A tyrosine on a β-strand stands out at this site on a universal stress protein from Bradyrhizobium, surrounded by loops and by helices bearing both nonpolar and acidic side chains. Structures and binding changes alike were computed by a prediction model, and nothing was measured at the bench.

Target: MYRRILLAFDGSPDGRDALVHAQNVAAACGSTVHLVAVVDSPKQMLALEEGASSLANKAVETRALLEEAVRQLTGTGCAAAGKLNYGRPAEQIMLAAVEIGADLIIVGRRYQGALARYLNGQADESMLPQPPCSVLIVAKSERAQAA

Starting antibody Fv: VH: EVQLVESGGGLIQPGGSLRLSCAASGLTISDSAMSWVRQAPGKGLEWVSVIYPGGTTFYADSVKGRFTISRDNSKNTLYLQMNSLRAEDTAVYYCARLFLTNPSWGQGTLVTVSS VL: DIQMTQSPSSLSASVGDRVTITCQASQDIYKNLNWYQQKPGKAPKLLIYDASNLHTGVPSRFSGSGSGTDFTFTISSLQPEDIATYYCQQHYLSTQTFGQGTRLEIK

Co-folded model of the target and the binder:
């Protein structure tokens, strides 16, 4: 059914729920899981002299979370690999899905609003007019409430 | 071993059309983003187009509307259809897999657009 | 399209010198920048990916840094075999534009 899953991982509680869900889908379908973690640095932070150092620290922390998630999946026998991307989350998630030929994208609730704006054309001018495949948003009922 | 072999280059008059082919071995072209990059004699590299595994395509502004990237998965072959050719399109054309940490390039095929 | 401006366009240096090449993007591309080496008659070779990561098998004298719009490529101690043209290449989103190139020669 699903052969190539893209999991957008951020280490949040919803992100870890999405990881477990990706693990379960992959076990059921024999899927390969590709994880993407996105390092986003707001323009204001990059304009400060410490912005480059803060971006490097965020990348190190995000890589560590990504590697832990990959080990969790491979420890269960799942074929998995991770990649660190830089940029706006919705754009980078869509790009990563296109690059691997994903047939399913799994994300936590954190990305729901950004993805919805991207797909409705409210984000900055984008190269992708629509998602390349199905998108599954993983959230628990308590975390699914509006902020 | 990955090999990319371009063919179909040659001499063509302005306004003409030409189709380039890139035969791949050692990789499945539908599994990777595949690109065309060109280099005019004595000049730098210029990205031309990309096709992604799902079939989505993008083009440089200089060729948009004139060039079409495509592939035939059964032949494991990438194509570039070039229409309304101009002198500025004279270049060696490379097919390439660029988005991985282990990129692959062909040897290139020369397209000359001249009266 | 994102424009990539490389500087200088050509450079002469002596063996052992530190060589620096810069690249500026017309918009924020975060760290989505690669550096390639091209020797005459050859296809380009990847040296640095995502601004600062050394590609497998590339000598440690090559390095890269930067993010956003300003990027730097450095050869810490120039060797005779480093004669080539060097290109930056952005891969932000779906496009893959190259800089104009920097031709490096040995004095």
């Amino acid at each position: 059914m699903y052969r190539r899953i893209l999991l957008a991982f951020d280490g949040s509680p919803d992100g870890r729920d999405a990881l477990v869900h990706a693990q379960n889908v992959a076990a059921a379908c024999g899927s390969t899981v590709h994880l993407v973690a996105v390092v986003d640095s707001p323009k204001q932070m990059l304009a400060l002299e410490e912005g480059a150092s803060s971006l490097a620290n965020k990348a190190v922390e995000t890589r560590a979370l990504l590697e832990e998630a990959v080990r969790q999946l491979t420890g269960t026998g799942c074929a998995a690999a991770g990649k660190l991307n830089y940029g706006r989350p919705a754009e980078q998630i869509m790009l990563a899905a296109v690059e691997i030929g994903a047939d399913l994208i799994i994300v936590g609730r954190r990305y729901q609003g950004a993805l919805a704006r991207y797909l409705n054309g409210q984000a900055d001018e984008s190269m992708l007019p629509q998602p390349p495949c199905s998108v599954l948003i993983v959230a628990k009922s308590e975390r699914a409430q509006a902020a | 071993e990955v090999q990319l072999v371009e063919s179909g280059g040659g001499l063509i008059q302005p306004g003409g059309s030409l189709r380039l082919s890139c035969a791949a071995s050692g990789l499945t072209i539908s599994d990777s983003a595949m690109s065309w990059v060109r280099q005019a004699p004595g000049k730098g590299l210029e990205w031309v187009s990309v096709i992604y595994p799902g079939g989505t395509t993008f083009y440089a502004d200089s060729v948009k509307g004139r060039f079409t990237i495509s592939r035939d998965n059964s032949k494991n072959t990438l194509y570039l259809q070039m229409n309304s050719l101009r002198a500025e399109d004279t270049a060696v054309y490379y097919c390439a897999r660029l988005f991985l940490t282990n990129p692959s390039w062909g040897q290139g095929t020369l397209v000359t657009v001249s009266s | 399209d994102i424009q990539m401006t490389q500087s200088p366009s050509s450079l002469s240096a002596s063996v052992g010198d530190r060589v620096t090449i810069t690249c500026q993007a017309s918009q924020d591309i975060y760290k989505n920048l690669n550096w390639y080496q091209q020797k005459p008659g050859k296809a380009p070779k990847l040296l640095i990916y995502d601004a600062s990561n050394l590609h497998t098998g590339v000598p440690s004298r090559f390095s890269g840094s930067g993010s956003g719009t300003d990027f730097t490529f450095t050869i810490s101690s120039l060797q005779p075999e480093d004669i080539a043209t060097y290109y930056c290449q952005q891969h932000y989103l779906s496009t893959q534009t190259f800089g104009q190139g920097t031709r490096l020669e040995i004095k």

HC and LC mark the antibody's heavy and light chains, each numbered sequentially. Initially, LC Tyr30, Lys31 and Asn32 gathered around target Tyr86, while HC Tyr52 and Pro53 lay along the target helix bearing Val98 and Glu99. Each step mutated the reference, the best design up to then.

## Step 1

HC Pro53→Lys / LC Tyr30→Asn was expected to be a much weaker binder. The proline in CDR-H2 had rested on target Glu99, Ile100 and Gly101, and the tyrosine in CDR-L1 on target Tyr86 and Gly87. The variant could not be placed reliably; losing either ring may have been responsible.

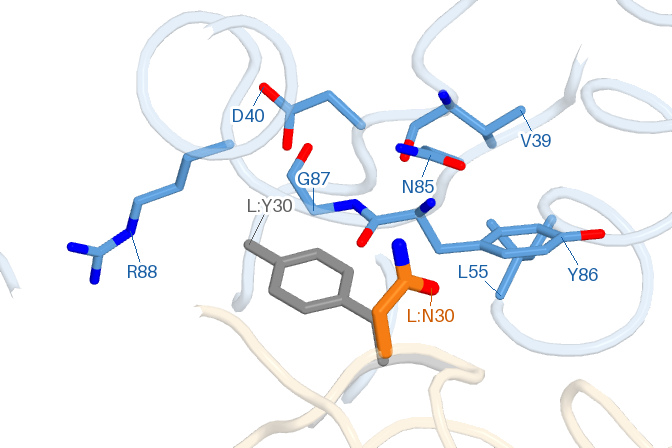
LC Tyr30→Asn overlaid near target Tyr86 and Gly87, with the old side chain gray, the new one orange and target residues blue. Dashes in these pictures mark polar contacts in a single prediction; the discussion ignores those that don't recur across predictions.

## Step 2

With LC Lys31→Leu / LC Ser94→Lys, predicted affinity rose, and this became the reference. Leu31 kept the contacts with target Leu55 and Tyr86, plausibly suiting that nonpolar patch without bringing a charge. In CDR-L3, Ser94 had only grazed target Leu95 and Met127, whereas the longer lysine lay against target Ser126. LC Asp50 also gained contact with target Tyr86, while HC Pro53 lost target Gly101. Neither mutation was tested alone.

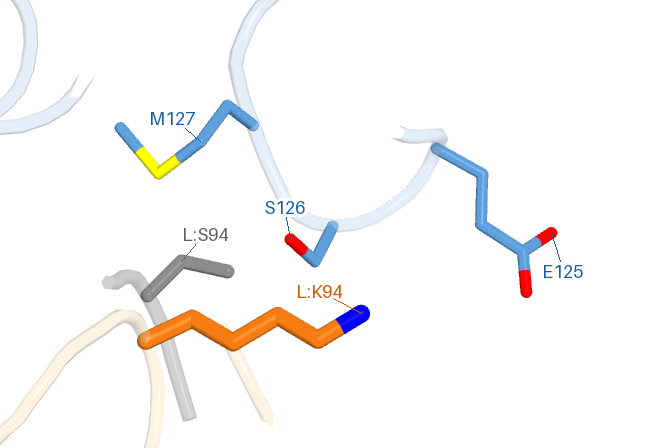
LC Ser94→Lys beside target Glu125, Ser126 and Met127.

## Step 3

HC Tyr52→Trp / LC Leu31→Glu left predicted affinity essentially unchanged, so the reference stayed. Tryptophan kept target Val98 and Glu99 but lost Leu95; glutamate kept target Tyr86 but lost Leu55. Perhaps in compensation, HC Phe58 met target Pro129 and LC Lys94 hydrogen-bonded to the backbone of target Met127.

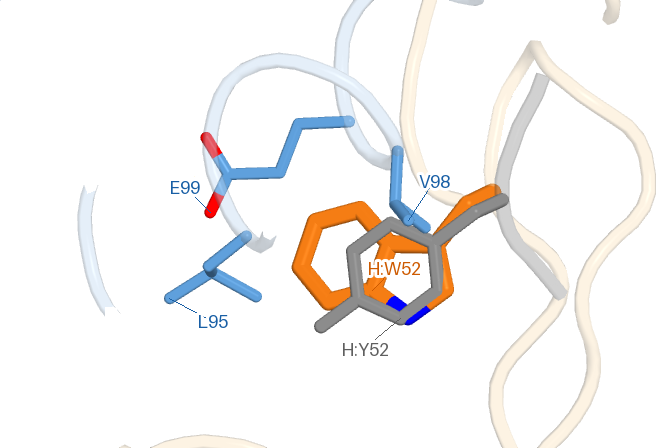
HC Tyr52→Trp with target Leu95, Val98 and Glu99.

## Step 4

LC Leu31→Ile / LC Asp50→Gly was predicted to weaken binding sharply and was dropped. Both original residues had touched target Tyr86, and no dependable model of the new complex emerged. Isoleucine branches closer to the backbone and glycine removes a CDR-L2 side chain, so either could have loosened the fit around that ring.

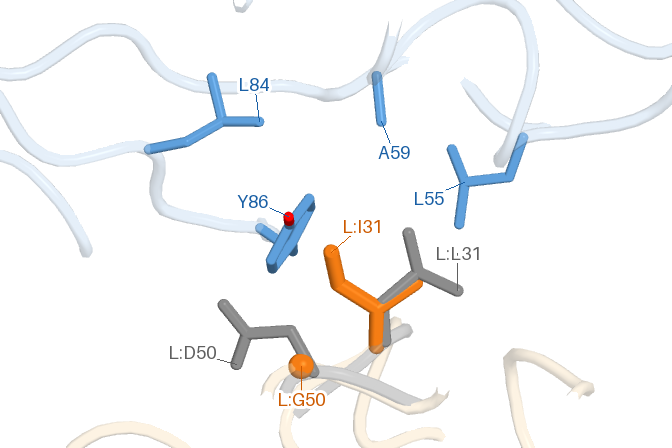
LC Leu31→Ile / LC Asp50→Gly overlaid near target Leu55 and Tyr86.

## Step 5

HC Ala33→Ser / HC Tyr52→His / HC Phe58→Tyr was expected to enhance affinity and became the reference. The smaller His52 retained only target Glu99, an acidic partner that may suit a polar ring. Tyr58 brushed target Leu95 and Val98, where phenylalanine had made no lasting contact, and HC Thr56 settled onto target Val98. Position 33 remained uninvolved. The gain cannot be assigned to one mutation.

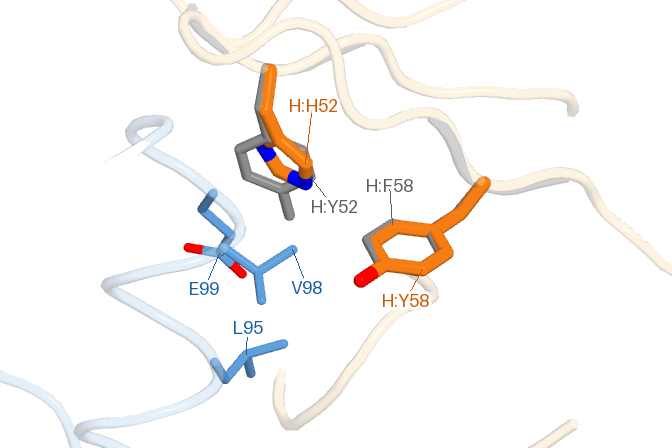
HC Tyr52→His / HC Phe58→Tyr, old binder overlaid on the new pose, with target Leu95, Val98 and Glu99.

## Step 6

HC Pro53→Arg / HC Phe99→Tyr / LC Tyr30→Ile was far less likely to bind, by the model, and was set aside. Its placement was uncertain. Pro53 and Phe99 had been making only glancing contacts, whereas Tyr30 lay against target Tyr86 and Gly87. As in step 1, the proline and tyrosine were replaced together, leaving their roles entangled.

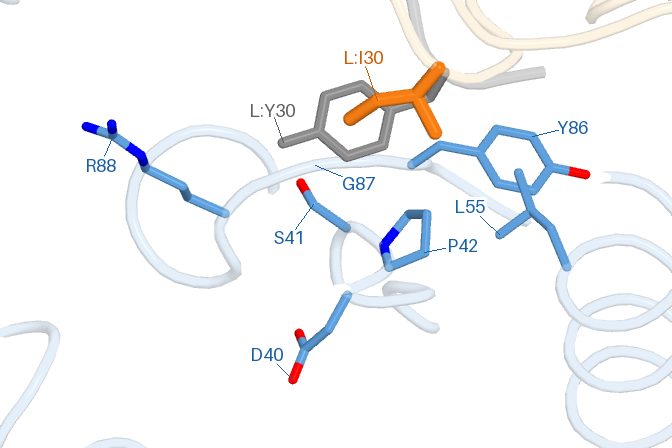
LC Tyr30→Ile near target Tyr86, Gly87 and Arg88.

## Step 7

Predicted affinity fell steeply with HC His52→Leu / HC Thr56→Glu / LC Leu31→Lys, and the reference held. No convincing arrangement was found. Lys31 had been accommodated in the starting design, which casts suspicion on the HC mutations: leucine offers target Glu99 no polar partner, and glutamate would put a charge against target Val98.

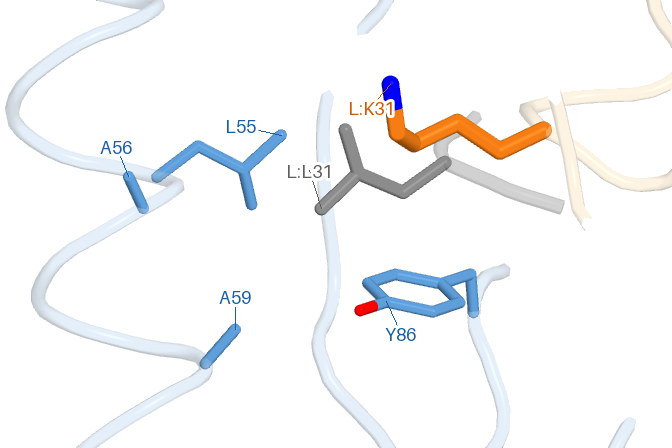
LC Leu31→Lys near target Leu55 and Tyr86.

## Step 8

HC Gly54→Asp / LC Asp50→Thr / LC Tyr92→Ile was expected to reduce affinity greatly and was not kept. In the reference, Gly54 made a backbone-to-backbone hydrogen bond with target Glu99. Asp50 formed a salt bridge with target Arg63 and a hydrogen bond with target Tyr86, while Tyr92 skimmed the surface around target Glu91. The variant's position was unresolved, but charge repulsion near target Glu99 and loss of the salt bridge are both plausible costs.

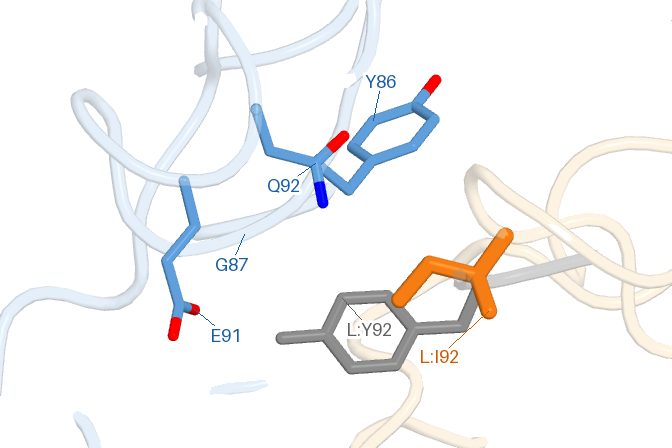
LC Tyr92→Ile overlaid near target Tyr86, Glu91 and Gln92.

## Step 9

HC Asn102→Leu / LC Leu93→Phe was expected to be a weaker binder, so the reference remained. Phe93 kept target Met127 and added target Leu95, while HC position 102, in CDR-H3, had no persistent contact either way. These contacts do not explain the decline.

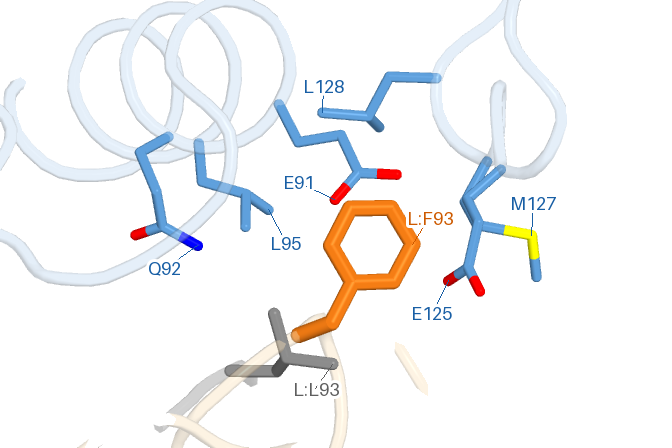
LC Leu93→Phe with target Leu95 and Met127.

## Step 10

HC Gly54→Pro / LC Asn32→Thr was predicted to weaken binding severely and was discarded. The model could not settle on a complex. Proline lacks an amide hydrogen and restricts the backbone, which could disrupt the bond to target Glu99. Threonine may be too short to reproduce the hydrogen bond from Asn32 to the backbone of target Tyr86.

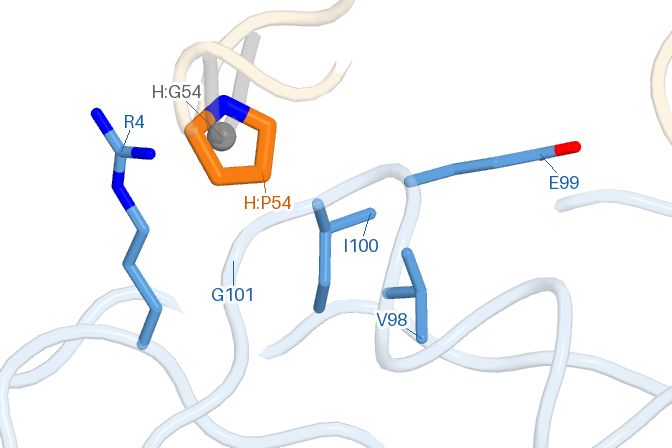
HC Gly54→Pro overlaid near target Val98, Glu99 and Ile100.

## Step 11

HC Phe99→Ala / LC Thr95→Ile raised predicted affinity and became the reference. Alanine gave up a marginal contact with target Lys83, and LC position 95 made no sustained contact before or after. Neighbouring LC Lys94, however, now lay against target Leu128 and Pro129, suggesting an indirect benefit through loop positioning.

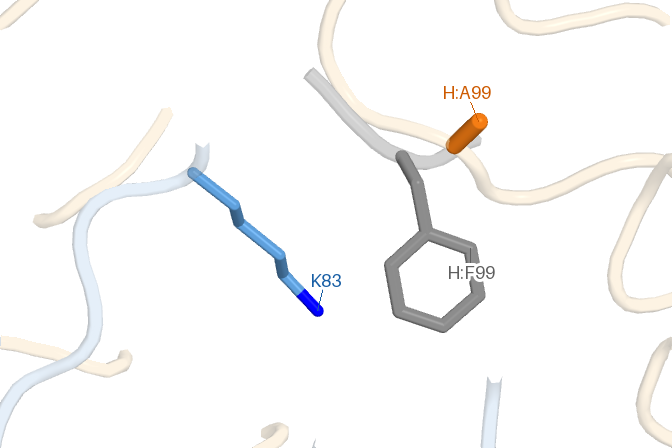
HC Phe99→Ala near target Lys83.

## Step 12

By the model, HC Gly54→Tyr / LC Asn32→Val / LC Tyr92→Trp was much less likely to bind, and the reference stood. No trustworthy placement resulted. Tyrosine might crowd the close backbone approach to target Glu99, and valine's side chain cannot hydrogen-bond to target Tyr86. Tryptophan also added bulk where Tyr92 had touched the target only lightly.

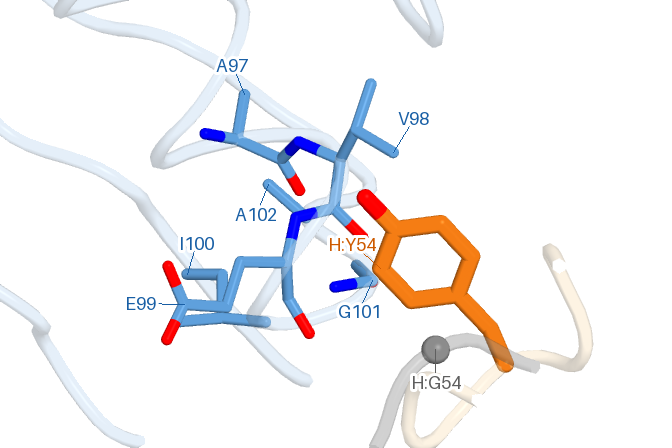
HC Gly54→Tyr overlaid near target Val98, Glu99 and Gly101.

## Step 13

For HC His52→Lys / LC Asn32→Phe, predicted affinity fell heavily, and neither mutation was retained. The binding geometry was left uncertain. Lysine might seem a natural partner for target Glu99, but it replaced a ring, and phenylalanine removed the amide that bonded to the backbone of target Tyr86.

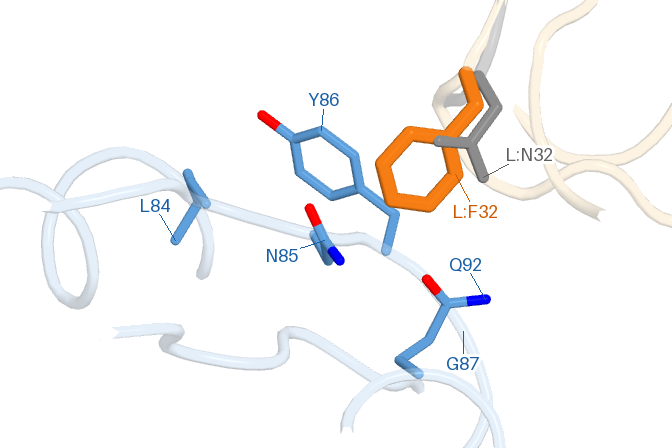
LC Asn32→Phe overlaid near target Asn85, Tyr86 and Gly87.

## Step 14

LC Tyr30→Phe / LC Tyr92→Gly / LC Leu93→Arg was expected to reduce affinity substantially and was not adopted. Phe30 kept target Tyr86 and Gly87 and added target Ser41 and Leu46, while the Gly92 backbone hydrogen-bonded to target Gln92. Arg93, however, lost target Met127 and only grazed target Leu95. HC His52 and Pro53 gained a little packing, but HC Gly54 lost its bond to target Glu99. These losses probably outweighed the additions.

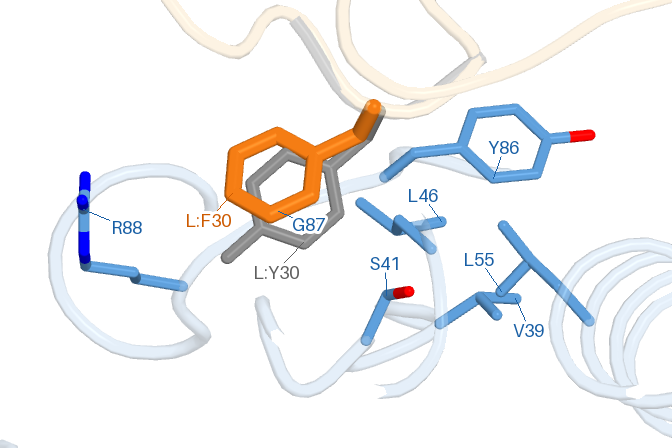
LC Tyr30→Phe with target Ser41, Leu46, Tyr86 and Gly87.

## What the target wants

The best design came from step 11, combining the mutations of steps 2, 5 and 11. It had a confidently modelled interface and was expected to be a much stronger binder than the start.

Final Fv: VH: EVQLVESGGGLIQPGGSLRLSCAASGLTISDSSMSWVRQAPGKGLEWVSVIHPGGTTYYADSVKGRFTISRDNSKNTLYLQMNSLRAEDTAVYYCARLALTNPSWGQGTLVTVSS VL: DIQMTQSPSSLSASVGDRVTITCQASQDIYLNLNWYQQKPGKAPKLLIYDASNLHTGVPSRFSGSGSGTDFTFTISSLQPEDIATYYCQQHYLKIQTFGQGTRLEIK

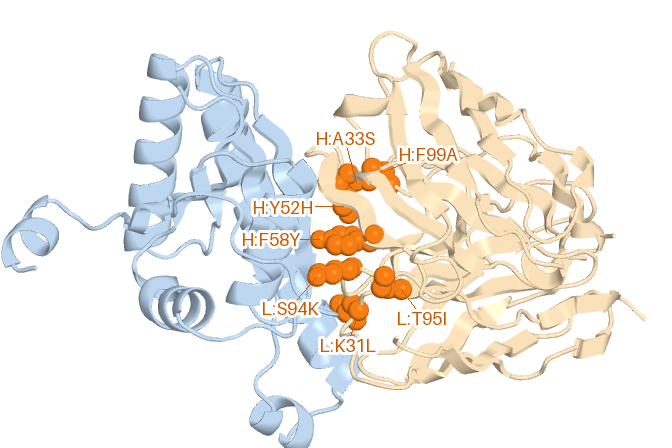
The final complex, with the target pale blue, the binder pale orange and side chains differing from the start as orange spheres.

The predictions favored enclosing target Tyr86 with an aromatic ring at LC 30, asparagine at LC 32 and aspartate at LC 50. Leucine at LC 31 also covered target Leu55, although that position tolerated charge. At target Val98 and Glu99, they favored a ring at HC 52, glycine at HC 54 for the backbone hydrogen bond, and threonine at HC 56. On the target's 125–129 loop, LC Leu93 and framework LC Ile2 covered Met127, while the long LC Lys94 hydrogen-bonded to the backbones of Glu125 and Leu128.

The model argued against replacing HC Gly54, LC Asn32 or LC Asp50, and against losing HC Pro53 together with LC Tyr30. Mutations always came in groups, so these preferences remain inferences, and extra contacts alone did not guarantee higher predicted affinity.